# A nanobody against the Actinomycetes mini-circle protein

A tyrosine on a helix of the Actinomycetes mini-circle protein marks this site, between a hydrophobic pocket lined with tryptophans and a helical face rich in small aliphatic residues. All structures and outcomes described here are model predictions, and none comes from an experiment.

Target sequence: MRGPGAELAARSVEPSTLSLLGLVRHLADVERRWFRQVLAGQDAPPRFSSAVNPDGDFDGATPEAAEEAWQVWRDEVAFADQFASEAPDLDVSGHDDWRGEVSLRWVLVHLVEEYARHNGHADLLRERIDGAIGV

Starting nanobody: EVQLVESGGGQVETGGSLRLSCQASGSTFSSYIMAWFRQRPGKEREFVATITPSGSLATYGSSVKGRFTISRDNAKSTVYLQMNSLKPEDTAVYYCYALYELFGSWGQGTQVTVSS

Predicted starting complex, target first:
């Protein structure tokens, strides 16, 4: 499914690999916020974006950062999977400064929605990568 | 990349039931998070239900909780949505969604129409 054409076209003017890395970095920070910071209560600021650079997840996606981006994302997903597997039920909750108390149930729904929202971006980038490098 | 085909949609009266199926083909189904979304007339696509790869955890949107049940049969590469106590506001195109790591795939959708 296609996402917004103008925004995706702008991101796809750069090498498609860089745009995919931006998405990886973004989703890593999303996983980290909801599982590590909110549900687990750790002091876990975002790895790639910040208050000074809110778009640092995408703006910092360079070829040199590729290995770090994938490793961080896998680490945050692994943490999230372990947290969910150890939770006694879906009503276990954490605190978010804006939303107040949020449950594991809410977080899981939010994450599925987040990945689904970005699905069109990933599909278009994957098509360009496949076409450009023949994989 | 997984291909998804929904079935089981149709017209049903208020209070009735339908069971949607989503058949996956391609790579390993048991590694995918599976979900159902729907798009009601004039609305954006909205979350309905999701289930983990093993089937051990399932959760639902607030408007369908208690009425809809998601399940999966990994041996048949199929996810289901059992919809009970249907209401006119459940009228929508229902989409199957499969997520593996960063990449998701959508089915083509199946129409559910709940008449008064």
């Amino acid at each position: 499914m296609r996402g917004p054409g103008a925004e995706l076209a702008a991101r796809s003017v750069e090498p498609s690999t860089l745009s995919l890395l931006g998405l990886v970095r973004h989703l890593a920070d999303v996983e980290r916020r909801w599982f590590r910071q909110v549900l687990a209560g750790q002091d876990a600021p975002p790895r790639f974006s910040s208050a000074v650079n809110p778009d640092g997840d995408f703006d910092g996606a360079t070829p040199e950062a590729a290995e770090e981006a994938w490793q961080v994302w896998r680490d945050e997903v692994a943490f999230a999977d372990q947290f969910a597997s150890e939770a006694p039920d879906l009503d276990v909750s954490g605190h978010d400064d804006w939303r107040g108390e949020v449950s594991l149930r809410w977080v899981l729904v939010h994450l599925v929605e987040e990945y689904a929202r970005h699905n069109g971006h990933a599909d278009l980038l994957r098509e360009r990568i496949d076409g450009a490098i023949g994989v | 990349e997984v291909q998804l085909v929904e079935s089981g949609g149709g017209q049903v009266e208020t209070g009735g039931s339908l069971r949607l199926s989503c058949q996956a083909s391609g790579s390993t189904f048991s590694s995918y998070i599976m979900a159902w979304f729907r798009q009601r007339p004039g609305k954006e696509r909205e979350f309905v239900a999701t289930i983990t790869p093993s089937g051990s955890l399932a959760t639902y949107g607030s408007s369908v909780k208690g009425r809809f049940t998601i399940s999966r049969d990994n041996a048949k590469s199929t996810v289901y949505l059992q919809m009970n106590s249907l209401k006119p506001e459940d009228t929508a195109v229902y989409y199957c969604y499969a997520l593996y790591e960063l990449f998701g795939s959508w089915g083509q959708g199946t129409q559910v129409t709940v008449s008064s």

Numbering is sequential along each chain and follows no antibody scheme. Mutations are always in the binder, and target residues are labelled as such. Each mutant is built on and compared with the current lead, initially the starting nanobody.

## CDR3 and the tryptophan pocket

The first mutant combines T59->S, Y97->I and F103->V. In CDR2, T59 only grazes target L90, R105 and V109. In CDR3, Y97 lies against target A116 and N119, and F103 against target L20, A122 and R126. Honestly, this mutant looks like a step backward in the prediction. It has no reliable pose, possibly because aromatic surface is lost, though no single mutation can be blamed.

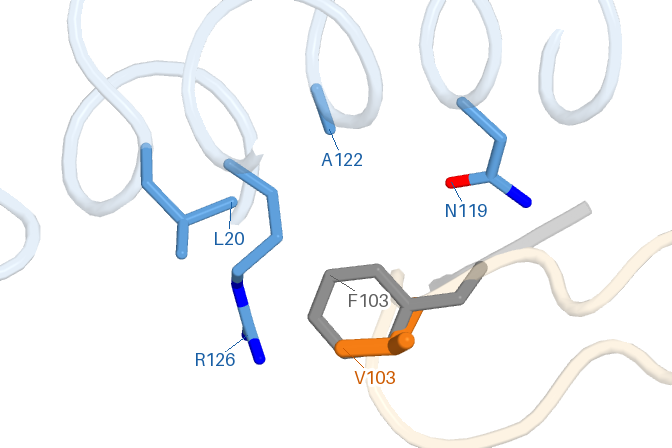
F103->V near target L20, N119, A122 and R126, with the old side chain gray, the new one orange and target residues blue. Throughout, dashed lines are the polar contacts of just the one model drawn; a bond that most other predictions lack is treated as absent in the text.

L99->G, L102->E and F103->A all fall in CDR3. L99 touches target Y115, L102 occupies the pocket formed by target V24, L27, W70 and W73, and F103 meets target L20, A122 and R126. The predicted effect on binding: unfavorable. The model cannot place this mutant with confidence. Removing hydrophobic side chains while offering the pocket a carboxylate is a plausible cause.

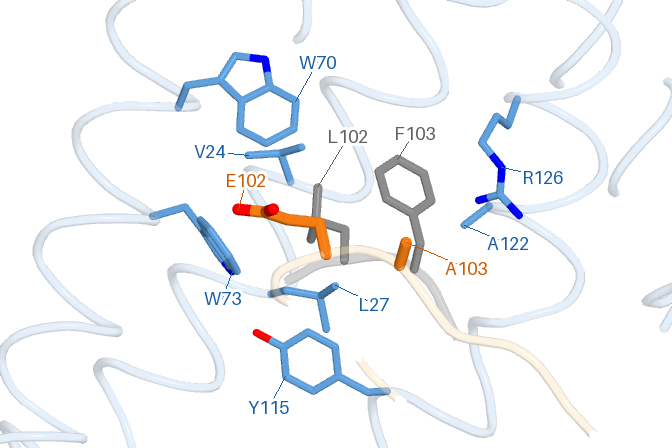
L102->E and F103->A, laid onto the earlier pose, with target V24, L27, W70, W73 and R126.

F103->D alone replaces the ring that rests on target L20, A122 and R126. Per the model, it probably lowers affinity for the target. No dependable pose emerges, suggesting that a possible charge pair with target R126 cannot substitute for hydrophobic contact.

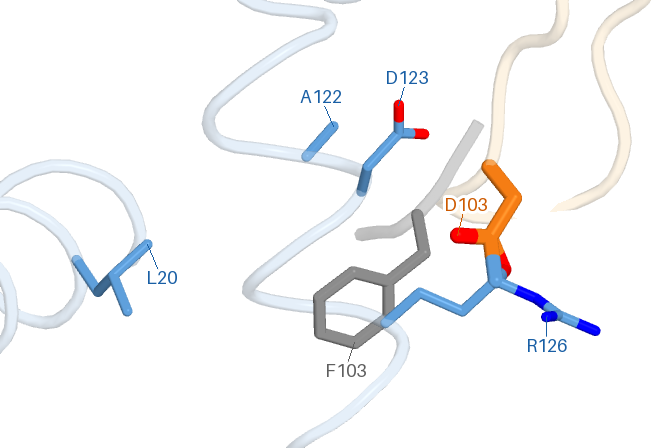
F103->D beside target L20, A122, D123 and R126.

L102->V shortens the side chain sitting among target V24, L27, W70 and W73. For this variant, we'd expect stronger binding than the current lead's, and it is carried forward. V102 keeps those neighbors, adds target Y115 and makes a backbone hydrogen bond to target N119. The smaller hydrophobe probably lets the loop settle closer to the helix.

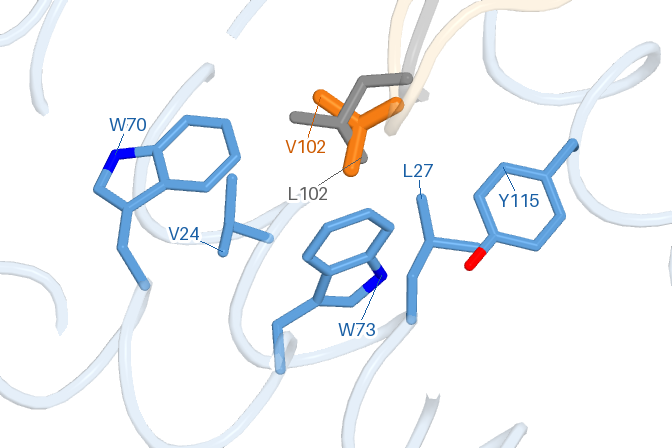
L102->V among target V24, L27, W70, W73 and Y115.

Y100->F and E101->T alter adjacent CDR3 residues. Y100 has no persistent partner, while E101 leans on target W73. Honestly, the modelled mutant looks like a setback. The pose shifts and binder T59 gains target R105, but F100 remains unengaged and T101 only brushes target W73 and Y115. Reduced contact with the tryptophan may contribute, although the two mutations are not separated.

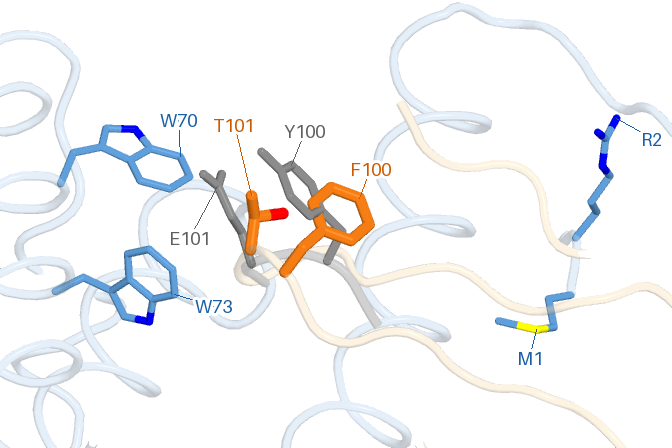
E101->T and Y100->F with target M1, R2, W70 and W73.

## CDR2 and CDR3 across the site

The next mutant carries L57->G, Y100->H and F103->S. L57 in CDR2 touches target L90, Y100 is still free, and F103 now contacts target L20 and W70. The computed verdict against this target: strongly unfavorable. No trustworthy pose is found, perhaps because hydrophobic anchors disappear at both ends of the interface.

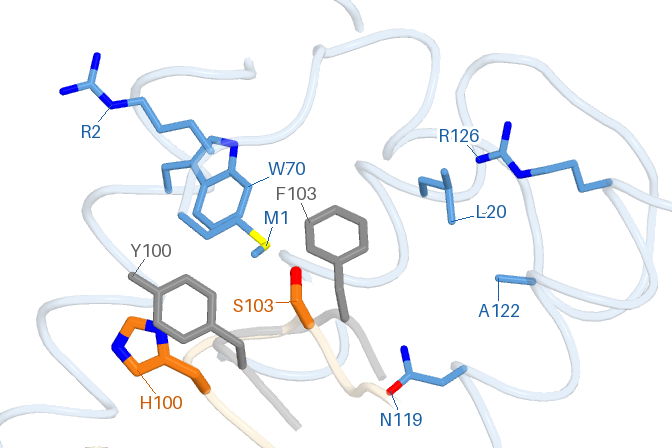
F103->S and Y100->H with target M1, R2, L20, W70 and R126.

Y32->D changes a CDR1 residue with no lasting target contact, and L57->M changes the neighbor of target L90. Per the model, the pair probably boosts affinity, and both mutations join the current lead. D32 has no steady partner either, while M57 reaches target D89 as well as L90. The pose shifts: binder T59 meets target R105, K65 moves away from that like charge, Y97 hydrogen-bonds to the backbone of target Y115, and E101 leaves target W73. Y97 also loses a hydrogen bond to target N119.

In this arrangement F103 occupies the pocket and V102 sits outside it. Flexible methionine may permit the shift, but an indirect effect of D32 cannot be excluded.

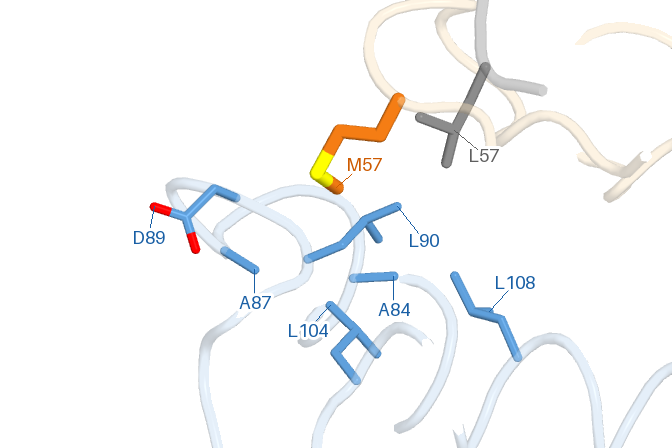
L57->M beside target A84, A87, D89 and L90.

A35->Y enlarges a CDR1 residue that skims target V112, and V102->D puts a charge where valine rests on target R126. For this variant, we'd expect much weaker binding than the current lead's. Its pose is too uncertain for contacts to explain the result. Tyrosine may crowd the helix, or aspartate may be costly to desolvate even beside an arginine.

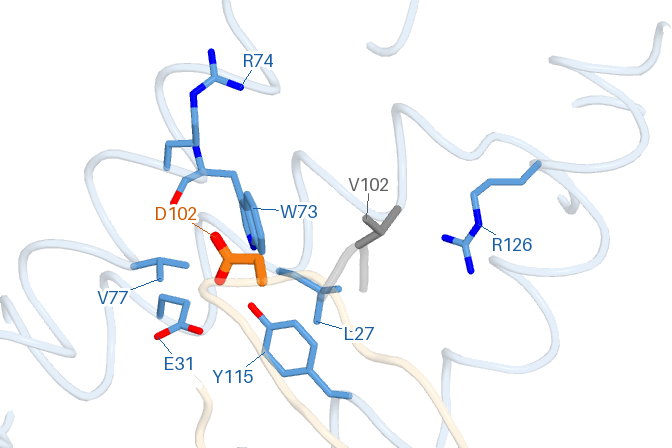
V102->D, laid onto the earlier pose, with target L27, E31, W73, Y115 and R126.

## The pocket and its neighboring helix

F103->L swaps the ring contacting target L20, V24, L27, W70 and Y115 for an aliphatic chain. Honestly, the mutant looks like an improvement in the model, and it becomes the current lead. L103 retains target V24, L27 and W70 and trades the others for target L23 and W73. Leucine probably matches the pocket's shape better while remaining hydrophobic.

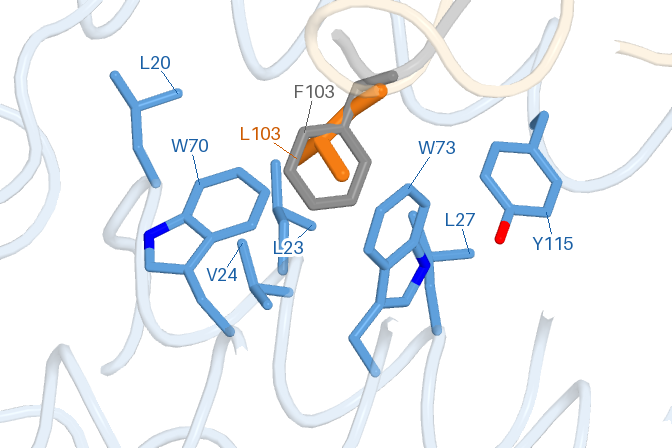
F103->L among target L20, L23, V24, L27, W70, W73 and Y115.

V102->L comes paired with L103->S. The V102 backbone hydrogen-bonds to target R126, and L103 fills the pocket. The predicted effect on the interaction: highly unfavorable. L102 takes over target V24, L27, W70 and W73 and touches target Y115, leaving S103 in glancing contact with target D123 and R126. Filling the pocket from position 102 apparently does not compensate for losing the leucine at 103.

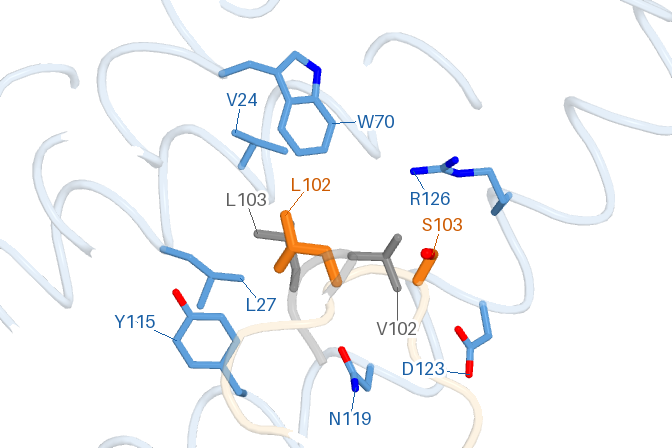
L103->S and V102->L, with the old binder laid onto the new pose, near target V24, L27, W70, D123 and R126.

Y97->W and L99->I face the helix. Y97 lies against target Y115 and A116 and hydrogen-bonds to their backbone, while L99 contacts target L111, V112 and Y115. Per the model, these mutations probably reduce affinity. I99 keeps the same partners, but W97 merely rests on target N119, and binder L103 loses target V24 and W73. The lost tyrosine bonds and the disturbed loop are likely causes, though neither mutation is isolated.

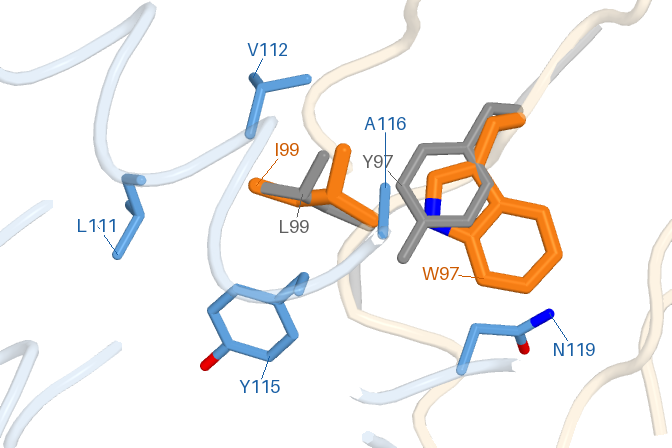
Y97->W and L99->I against target L111, V112, Y115, A116 and N119.

## The target loop and the CDR3 footprint

M57->I puts a beta-branched residue where methionine touches target D89 and L90. We'd expect this variant to bind more weakly than the current lead. I57 keeps target L90 but exchanges target D89 for A84. A longer, more flexible chain may follow this target loop better.

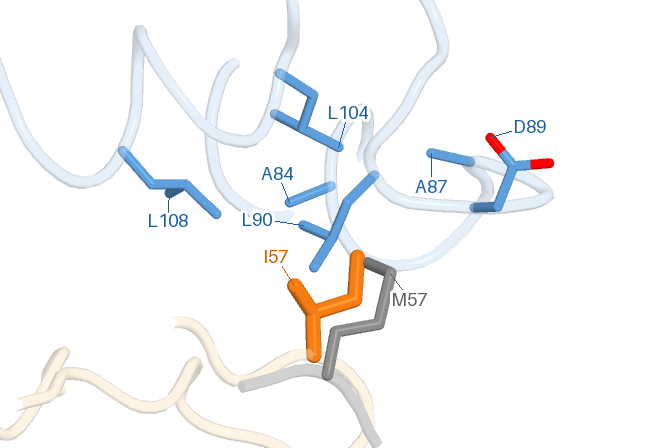
M57->I beside target A84, A87, D89 and L90.

Y100->H and V102->F return to CDR3. By now Y100 hydrogen-bonds to target E31 and nestles against target W73, V77 and Y115, while the V102 backbone bonds to target R126. Honestly, the prediction looks like a large step backward. The pose shifts, F102 enters the pocket, H100 has no stable contact, and Y97 loses target Y115. A bulky residue at 102 may compete with L103, and removing the tyrosine could add to the cost.

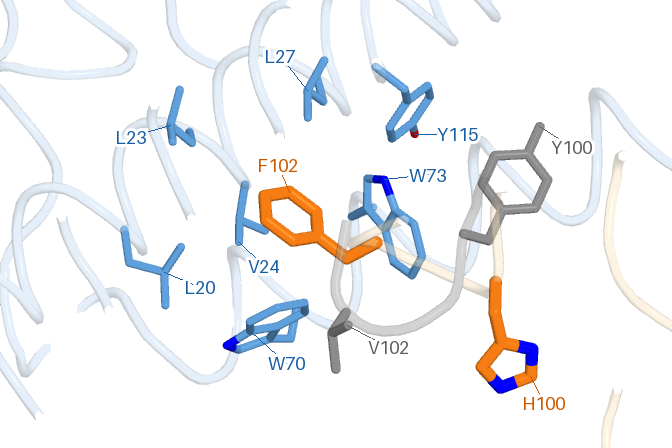
V102->F and Y100->H with target L23, V24, L27, W70, W73 and Y115.

M57->K, L99->I and V102->G span the site. M57 touches target D89 and L90, L99 meets target L111, V112 and Y115, and V102 bonds through its backbone to target R126. The predicted effect on binding: favorable, so all three are kept. K57 retains methionine's partners and adds hydrogen bonds to the backbone of target A84 and A87, while I99 and G102 preserve the earlier contacts. Binder T52 gains target L108 and P53 gains target D81, although K65 again approaches target R105. Lysine's amine reaching backbone carbonyls is a plausible reason, but the credit belongs to the set.

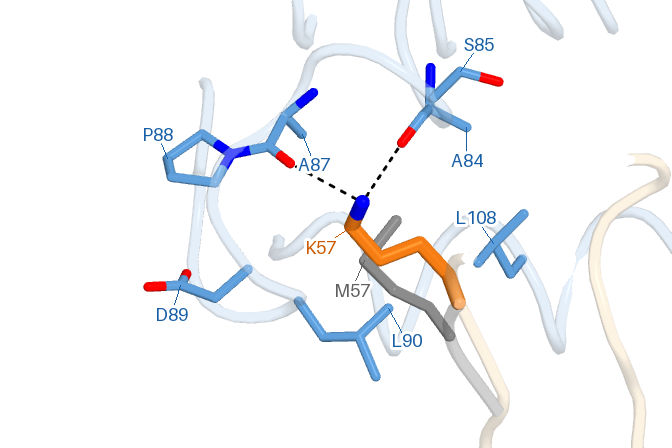
M57->K beside target A84, S85, A87, P88, D89 and L90.

Y97->M replaces a tyrosine that lies along target Y115, A116 and N119, hydrogen-bonding to the backbone of the first two and also to the asparagine. Per the model, it probably lowers affinity sharply. M97 touches only target A116, while I99 loses target L111 and Y100 loses target E31. The ring and hydroxyl likely both grip the helix and position the rest of CDR3.

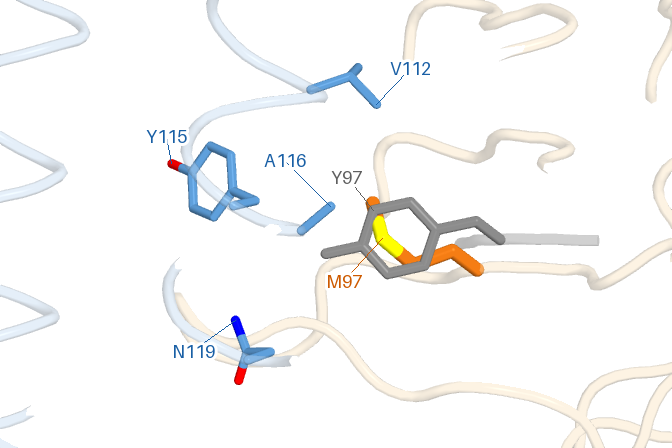
Y97->M against target V112, Y115, A116 and N119.

## The whole interface

The best design carries Y32->D, L57->K, L99->I, L102->G and F103->L. It is predicted to be far better than the start, with a confidently modelled interface.

Final sequence: EVQLVESGGGQVETGGSLRLSCQASGSTFSSDIMAWFRQRPGKEREFVATITPSGSKATYGSSVKGRFTISRDNAKSTVYLQMNSLKPEDTAVYYCYAIYEGLGSWGQGTQVTVSS

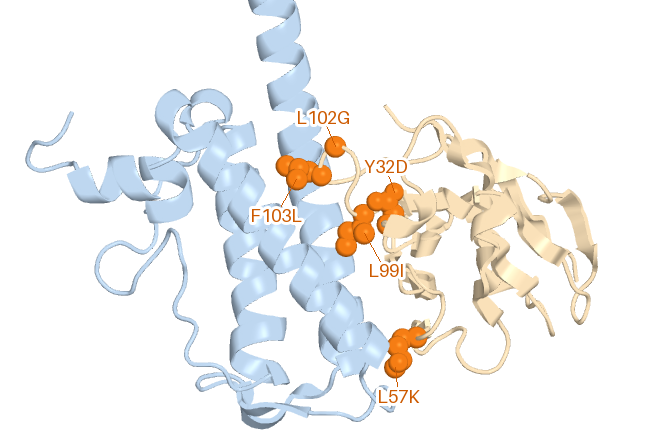
The final complex, with the target pale blue, the binder pale orange and side chains that differ from the start as orange spheres.

The predictions favor hydrophobic cover for the helix around target V112 and A116, supplied by binder F37, F47, T50 and W106, which are never varied, and by leucine or isoleucine at 99. They favor tyrosine at binder 97 for hydrogen bonds to that helix, and leucine at 103 for the tryptophan pocket. With less direct evidence, they favor tyrosine at 100 beside target E31, a small uncharged residue at 102, and a long, flexible hydrogen-bond donor such as lysine at 57. They argue against replacing Y97, putting small or polar residues at 103, adding bulk or negative charge at 102, and using isoleucine at 57.